A methionine on a helix, with aspartates a turn to either side, is the landmark of the binding site on this target, a DUF2170 family protein from Vibrio.

Target sequence: MNWTTQSLAEALEKTGNYKAVVTDETALSVFSKEQEMPLVVVIKGDFMSVEAKMFDEKEIVNSANINELLLKATDFLQLSAFTIREVEGTKTYFIVGQLSSSTIIENVKLEIETMFDNLMDAVDLVLKQNEIDSKE

Starting minibinder, 84 residues: MDELFELFIEARDNGESPLSIYKKLYKFYKKLQSSGESTDEFYEVLKKYAKNNKDDSDEDLDPFGDDNIAQAARYVLYALKRTQ

Structure prediction before any mutation:
């Protein structure tokens, strides 16, 4: 049985730790009360994506270095990957996690919790790399 | 605490990026810690800004707000939570 945006929003709210609002047929906005962070969940057929915006290209000194850094970080930041999307003409970095839309609620919670820890680790790496790149 | 509010006003006026604001806020926190000053008000102020505090009203809180100050405040709050 696959989650819908409505059924997942209801299940997340029943845990007591999330506020969840359906924003269209394939997306819901989720706020983690414990982590105090917002995210988006996208559900399309058998696939679910848990996503958070990180920063855009204006934060970056050297994009080649940051892109390589984040690709390497995917190897050790479990359950998360990084992607670039254009948002209103600006390259924007996202942290993403991919799940089956038939997964259990405990796995969705684990993905969200892990993603924000990985997000903070990634932010620290990016800030350090920017400092290095500013000196060159 | 007037310095903190000046930091937010300047950040908004200059359109500062979320990571730039994050660095300044974290540095401010470190100064409070090292001076032995209480951090309670700092936490309470950041909690309001993390929920898109448009006009400092408790009734206009929006946890989904996408403004740069809100994003920076959320990052600081979570970074501090992980170290405690």
């Amino acid at each position: 049985m696959n989650w819908t945006t409505q059924s997942l929003a209801e299940a997340l709210e029943k845990t007591g730790n999330y506020k969840a609002v359906v924003t269209d047929e394939t997306a819901l906005s989720v706020f983690s009360k414990e982590q105090e962070m917002p995210l988006v969940v996208v559900i399309k057929g058998d696939f679910m994506s848990v996503e958070a915006k990180m920063f855009d290209e204006k934060e970056i000194v050297n994009s080649a270095n940051i892109n390589e850094l984040l690709l390497k970080a995917t190897d050790f930041l479990q359950l998360s990957a990084f992607t670039i999307r254009e948002v209103e003409g600006t390259k924007t970095y996202f942290i993403v996690g991919q799940l089956s839309s038939s997964t259990i609620i405990e796995n969705v919670k684990l993905e969200i919790e892990t993603m924000f820890d990985n997000l903070m680790d990634a932010v620290d790496l990016v800030l350090k790399q920017n400092e290095i790149d500013s000196k060159e | 605490m007037d310095e903190l509010f000046e930091l937010f006003i300047e950040a908004r006026d200059n359109g500062e990026s979320p990571l730039s604001i994050y660095k300044k806020l974290y540095k401010f926190y470190k100064k409070l810690q090292s001076s032995g000053e209480s951090t309670d008000e700092f936490y309470e102020v950041l909690k309001k800004y993390a929920k898109n505090n448009k006009d400092d009203s408790d009734e206009d809180l929006d946890p989904f707000g996408d403004d740069n100050i809100a994003q920076a405040a959320r990052y600081v709050l979570y970074a501090l939570k992980r170290t405690q």

That methionine is the target's M120. The binder meets it with helices 2 and 4, while a binder loop lies across neighbouring target strands. Every structure and every verdict on binding here comes from computation, not measurement. Each trial mutates the incumbent, the best binder so far, which is replaced only when a variant beats it.

Would you expect Q71N/R82E to loosen this binder's hold on the target? Yes, the predicted hold is far looser, and no reliable complex emerges. Both positions lie on helix 4. Q71 hydrogen-bonds to the backbone of target M54, which a shorter asparagine may not reach. R82 rests on target M120 and forms salt bridges with D117 and D121, so a glutamate there probably turns attraction into repulsion.

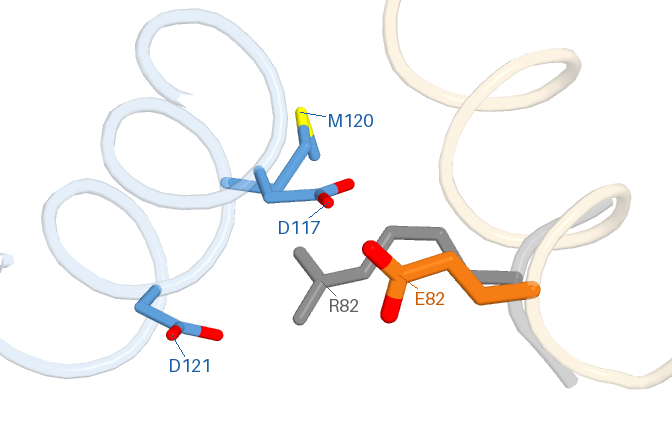
R82E laid onto the earlier pose near target D117, M120 and D121, with the old side chain gray, the new one orange and target residues blue. The close-ups each come from a single predicted structure, whose polar contacts are dashed; a bond that most other predictions lack is treated as absent in the text.

Would Y75R/K81E be a gain or a loss for binding? A large predicted loss, with no dependable pose. Y75, on helix 4, packs against target M37, L119 and M120 and hydrogen-bonds to the M54 backbone. Arginine would bring a charge into that oily patch. Farther along the helix, K81 donates a hydrogen bond to the backbone of target E34, which glutamate normally cannot do. Either mutation could be responsible.

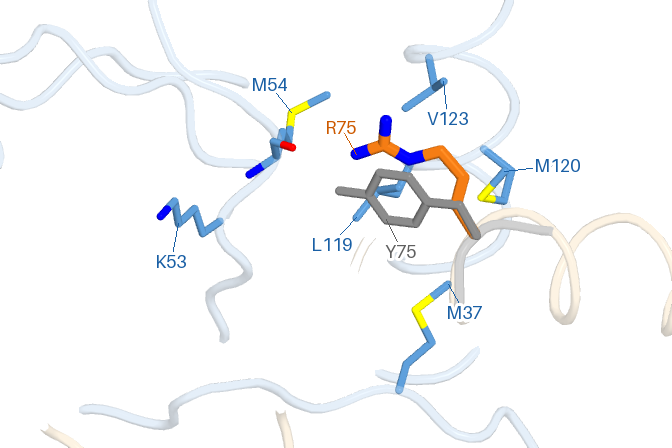
Y75R laid onto the earlier pose, among target M37, M54, L119 and M120.

Is binding lower or higher after F64L/Y78H? Much lower in the prediction, and the binder's placement becomes uncertain. F64, in the loop, spreads over target K19, S29, V30 and F31. Y78, on helix 4, packs against target M37, F116 and M120 while hydrogen-bonding to Q35 and D117. Both replacements are smaller and may leave these surfaces poorly covered.

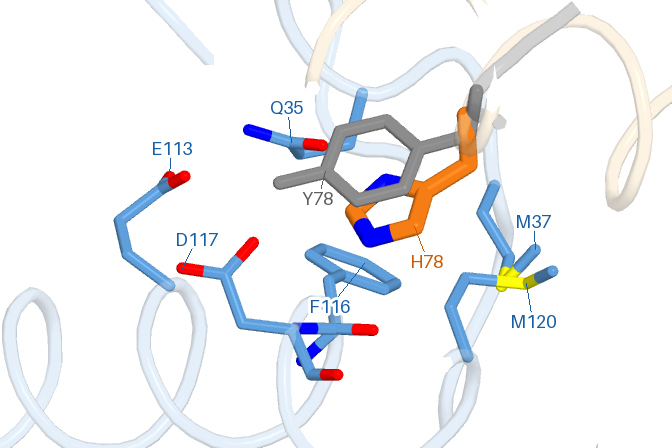
Y78H with target Q35, M37, F116, D117 and M120.

Does P63R/R74Q give better affinity than the incumbent has? No, far poorer predicted affinity, without a trustworthy pose. The loop's P63 sits against target F31, and R74 on helix 4 leans on target P38. Such modest contacts hardly explain so large a fall, though losing proline's stiffness might unsettle the loop.

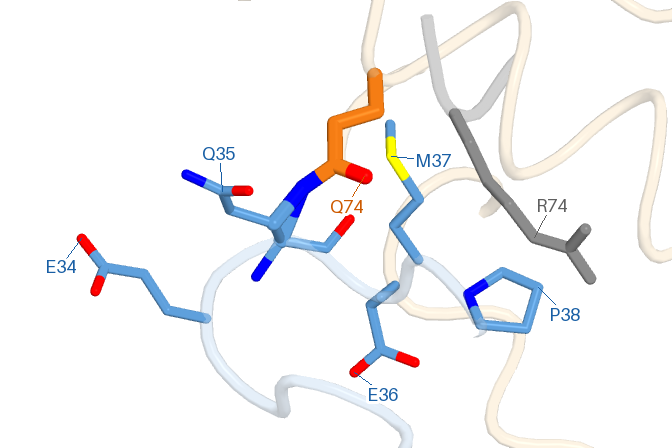
R74Q beside target E36, M37 and P38.

I'm curious whether L77N/Y78H leaves the target bound more firmly. No, much less firmly, by prediction, and the model cannot settle on a pose. L77 only grazes target E36, but asparagine is a poor helix former and could weaken helix 4. Histidine again falls short of tyrosine's reach toward target Q35 and D117. Its presence in another failure is suggestive, although it is never tested alone.

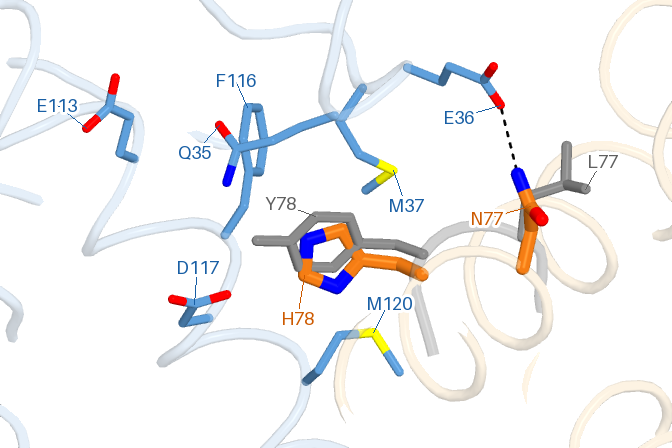
L77N and Y78H near target Q35, E36, M37 and D117.

Could you tell me whether S17R/Y78R improves affinity? No, predicted affinity is about steady, so the starting design remains the incumbent. In the loop before helix 2, R17 gives up serine's hydrogen bond to target E59 and forms a salt bridge with D56. R78 keeps the hydrogen bond to target Q35 and the packing on M37 and M120, loses F116, and pairs with D117. Binder R82 loses its own bonds to D117, while Q71 gains one to the target's K53 backbone. The gains and losses may simply cancel.

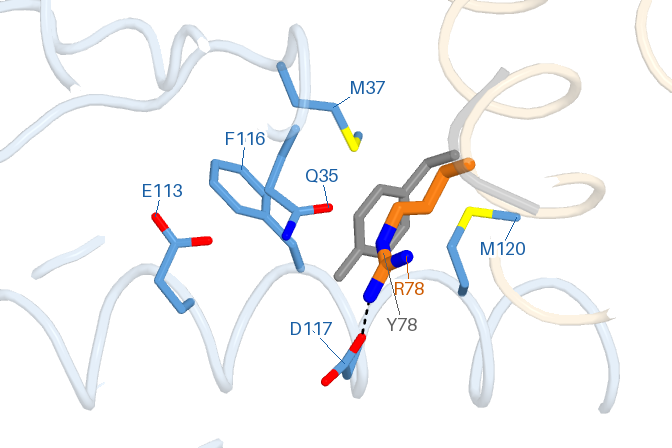
Y78R with target Q35, M37, F116, D117 and M120.

Would you expect D66A/R74L to loosen the hold? Yes, it loosens greatly in the model, which finds no convincing arrangement. Alanine removes the salt bridge between the binder's loop and target K53. Leucine could in principle pack on target P38, but it lacks the length and charge of R74. Their separate costs are unknown.

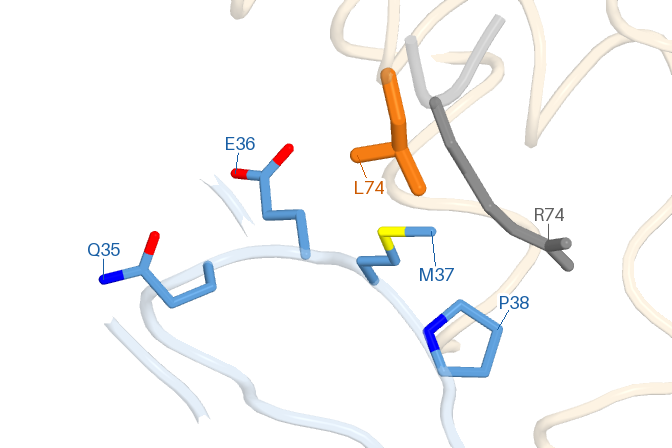
R74L beside target E36, M37 and P38.

Would P63F/Q71F be a gain or a loss? A heavy predicted loss, leaving the pose in doubt. A ring at position 63 might seem a good partner for target F31, yet it sacrifices proline's constraint on the loop. At 71, phenylalanine cannot supply the hydrogen bond to the target's M54 backbone, and its bulk may crowd the strand.

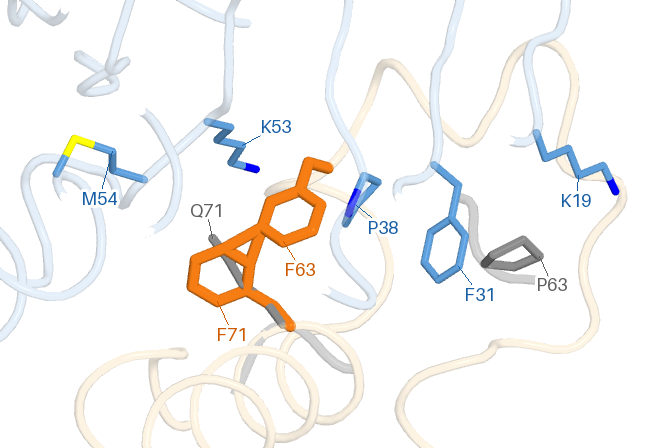
P63F and Q71F laid onto the earlier pose, near target F31, P38, K53 and M54.

Is binding lower or higher after P18K/Y78V? Predicted binding is far lower, with no secure placement. P18, at the start of helix 2, only brushes target E59, so it has little direct contact to lose. Valine at 78 is short and nonpolar, and probably can neither span target M37, F116 and M120 nor reach Q35 and D117.

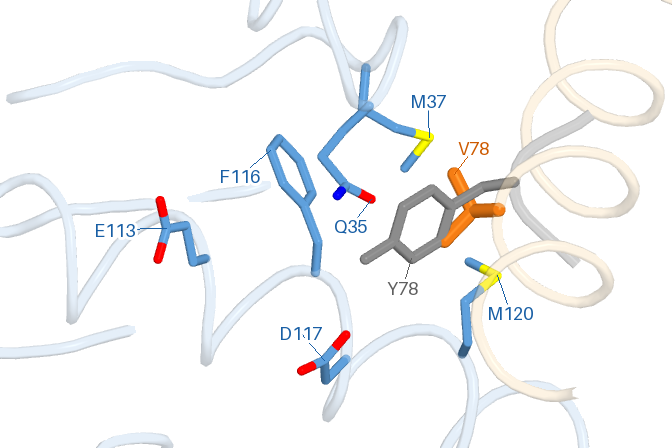
Y78V with target Q35, M37, F116, D117 and M120.

Does S17N/Y75N give better affinity than the incumbent has? No, the computed affinity is much poorer and the pose unreliable. Asparagine might still hydrogen-bond to target E59, as S17 does. At 75, however, it puts a small polar group where a ring covers target M37, L119 and M120, which seems the likelier trouble.

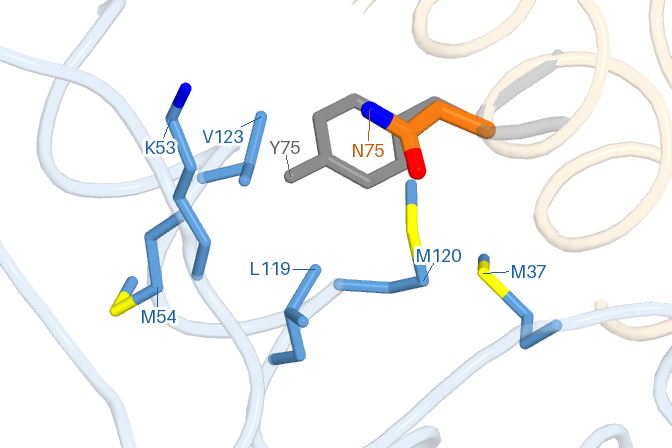
Y75N laid onto the earlier pose, among target M37, M54, L119 and M120.

I'd appreciate your insight: does D66N/R82E leave the target bound more firmly? No, far less firmly in the prediction, with no credible complex. N66 keeps aspartate's shape but lacks the charge that pairs with target K53. E82 again places an acid by target D117 and D121. Both mutations remove favorable charge pairings, so neither can take all the blame.

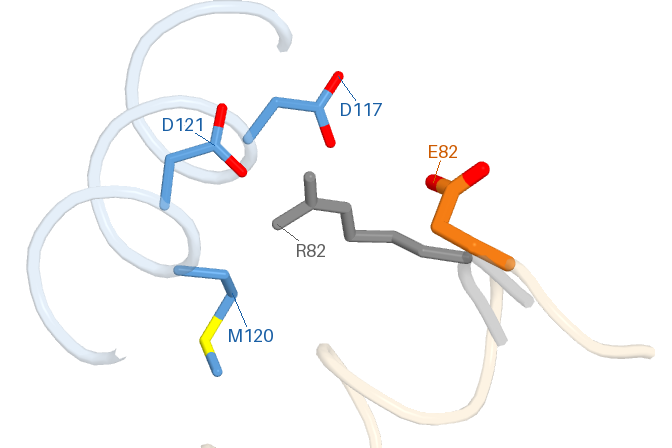
R82E laid onto the earlier pose, facing target D117, M120 and D121.

I'd be obliged to know whether D60Y/Y75W improves affinity. Yes, predicted affinity improves, and this pair joins the incumbent. D60, in the loop, has no lasting contact with the target, whereas Y60 packs on target F31 and E36 and hydrogen-bonds to E36. W75 keeps the packing on target M37, L119 and M120 and extends it to M54 and V123. Positions 71 and 75 both lose their hydrogen bonds to the M54 backbone, so the wider aromatic coverage apparently outweighs them.

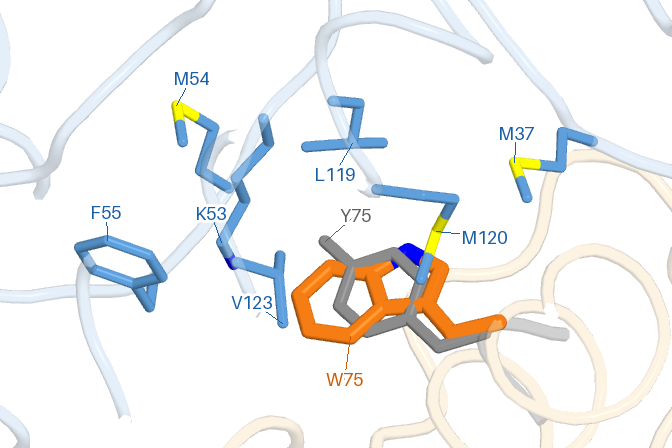
Y75W among target M37, M54, L119, M120 and V123.

Would you expect L77N/Y78R to loosen the new incumbent's hold? Yes, the modelled hold loosens drastically and the pose is no longer dependable. R78 replaces the ring lying on target M37, F116 and M120, but it was tolerated alongside S17R. That casts suspicion on N77, perhaps through helix stability, since L77 scarcely meets target E36. The incumbent has changed since then, however, so the comparison is imperfect.

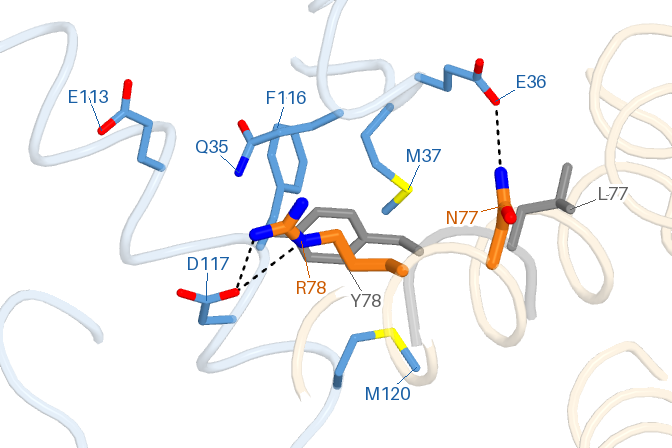
L77N and Y78R near target Q35, E36, M37 and D117.

Would Y78F/R82K be a gain or a loss? A predicted loss. F78 preserves tyrosine's packing but, lacking the hydroxyl, drops the hydrogen bonds to target Q35 and D117. K82 keeps the salt bridge to target D121 and a bond to the D117 backbone, yet loses the D117 salt bridge and the packing on D117 and M120. Even these conservative mutations thin the network around D117, which plausibly explains the decline.

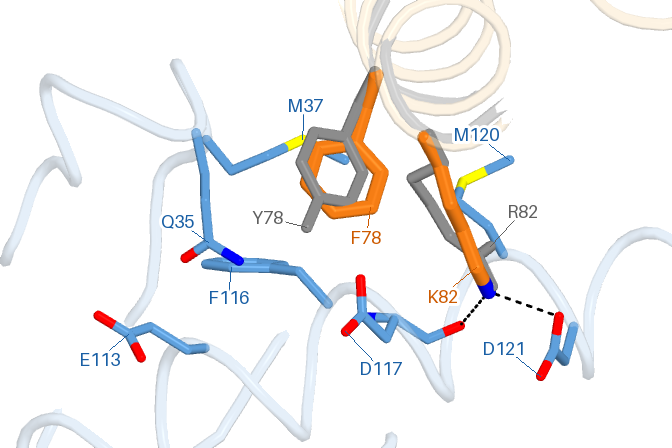
Y78F and R82K with target Q35, D117, M120 and D121.

Is binding lower or higher after I9R/P18V? Higher, as predicted, and both mutations are carried forward. Position 9, on helix 1, makes no sustained target contact with either side chain. V18 packs on target E59 and hydrogen-bonds to it through the backbone, probably using the amide hydrogen that proline lacks. The binder's loop contacts also shift: Y60 exchanges target E36 for K19, and P63 leaves F31 for S29 and P38. Position 18 offers the more visible explanation, though it is not isolated.

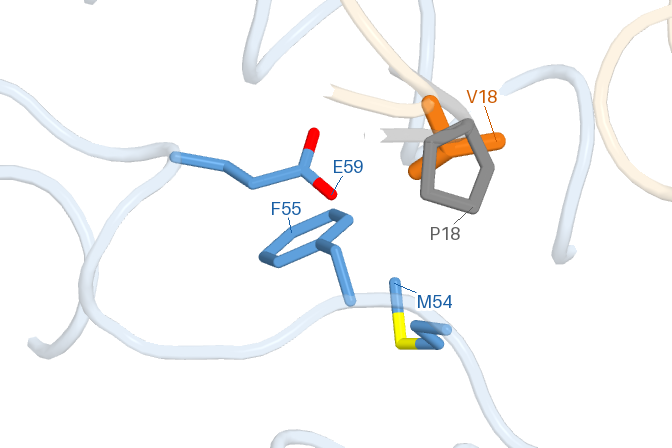
P18V beside target M54, F55 and E59.

Does P63L/R82N give better affinity than the incumbent has? No, far poorer predicted affinity. P63 here lies against target S29, P38, L39 and V40, while L63 meets only F31. N82 manages a hydrogen bond to target D117 but forfeits both salt bridges and the packing on M120. Other contacts come and go, including a regained bridge from binder D66 to target K53, which evidently does not make up the difference.

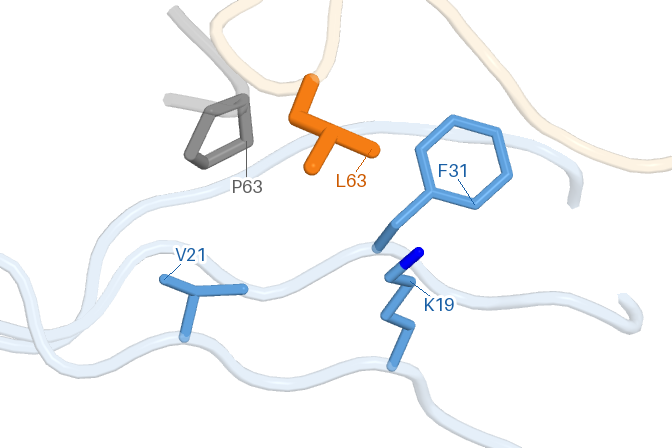
P63L near target K19, V21 and F31, with the old binder laid onto the new pose.

I'm curious whether D66K/A79R leaves the target bound more firmly. No, it is predicted to be bound less firmly. In this incumbent, D66 just skims target P38 and A79, on helix 4, just skims M120. K66 forms a salt bridge with target E88, and R79 another with D124, while binder R82 loses its packing on M120. The contacts do not clearly explain the drop, and added salt bridges are no guarantee of a gain.

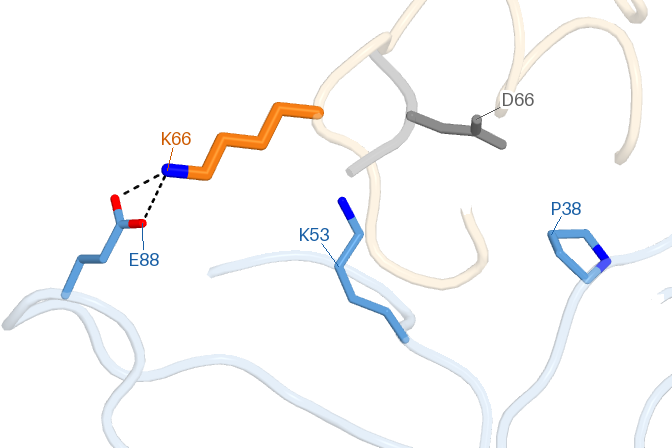
D66K with target P38, K53 and E88.

Could you tell me whether S17G/K81Y improves affinity? Yes, predicted affinity improves, and both mutations are kept. Each surrenders a hydrogen bond, S17 to target E59 and K81 to the target's E34 backbone, and the replacements make only glancing contact. Nearby, however, binder S20 gains a backbone hydrogen bond to E59, V18 shifts its packing from E59 to target F55, and L19 gains target V123. The binder's Y60 and P63 each lose a packing contact. Glycine may let helix 2 seat more snugly, but that is an inference.

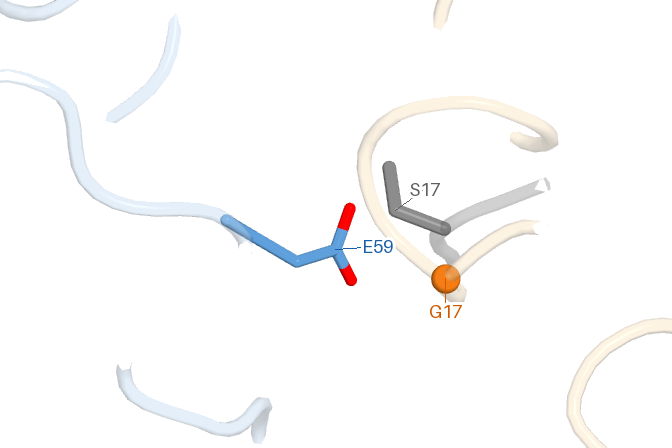
S17G beside target E59.

The best design overall carries I9R/S17G/P18V/D60Y/Y75W/K81Y. It has a confidently modelled interface and is predicted to bind far better than the starting design.

Final sequence: MDELFELFREARDNGEGVLSIYKKLYKFYKKLQSSGESTDEFYEVLKKYAKNNKDDSDEYLDPFGDDNIAQAARWVLYALYRTQ

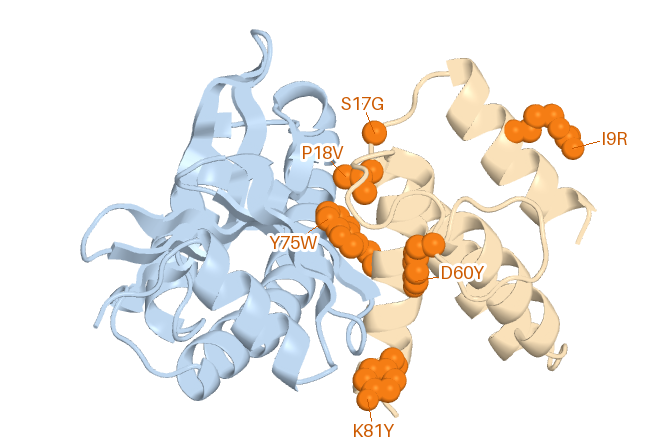
The final complex, with the target pale blue, the binder pale orange and the side chains that differ from the start as orange spheres.

What, then, does this target want from a binder? The predictions favor a large aromatic at binder position 75, best tryptophan among those tried, covering target M37, M54, L119, M120 and V123. They favor tyrosine at 78, packing while it hydrogen-bonds to target Q35 and D117, although arginine holds level in one pairing. At 82 they favor arginine, which lies on target M120 and bridges D117 and D121.

On helix 2, the favored design offers backbone hydrogen bonds from positions 18 to 20 to target E59, with V18, L19 and Y22 covering the hydrophobic surface around target F55, V123 and L127. Its loop sets Y60, P63 and F64 against target F31 and pairs D66 with target K53, while Q71 bonds to that strand's backbone.

The predictions disfavor an acid or a shorter side chain at 82, a small or charged residue at 75, and a smaller residue at 78. Variants replacing P63, D66, Q71, R74 or L77 also fare poorly. All mutations come in pairs, so these preferences for single positions remain inferences.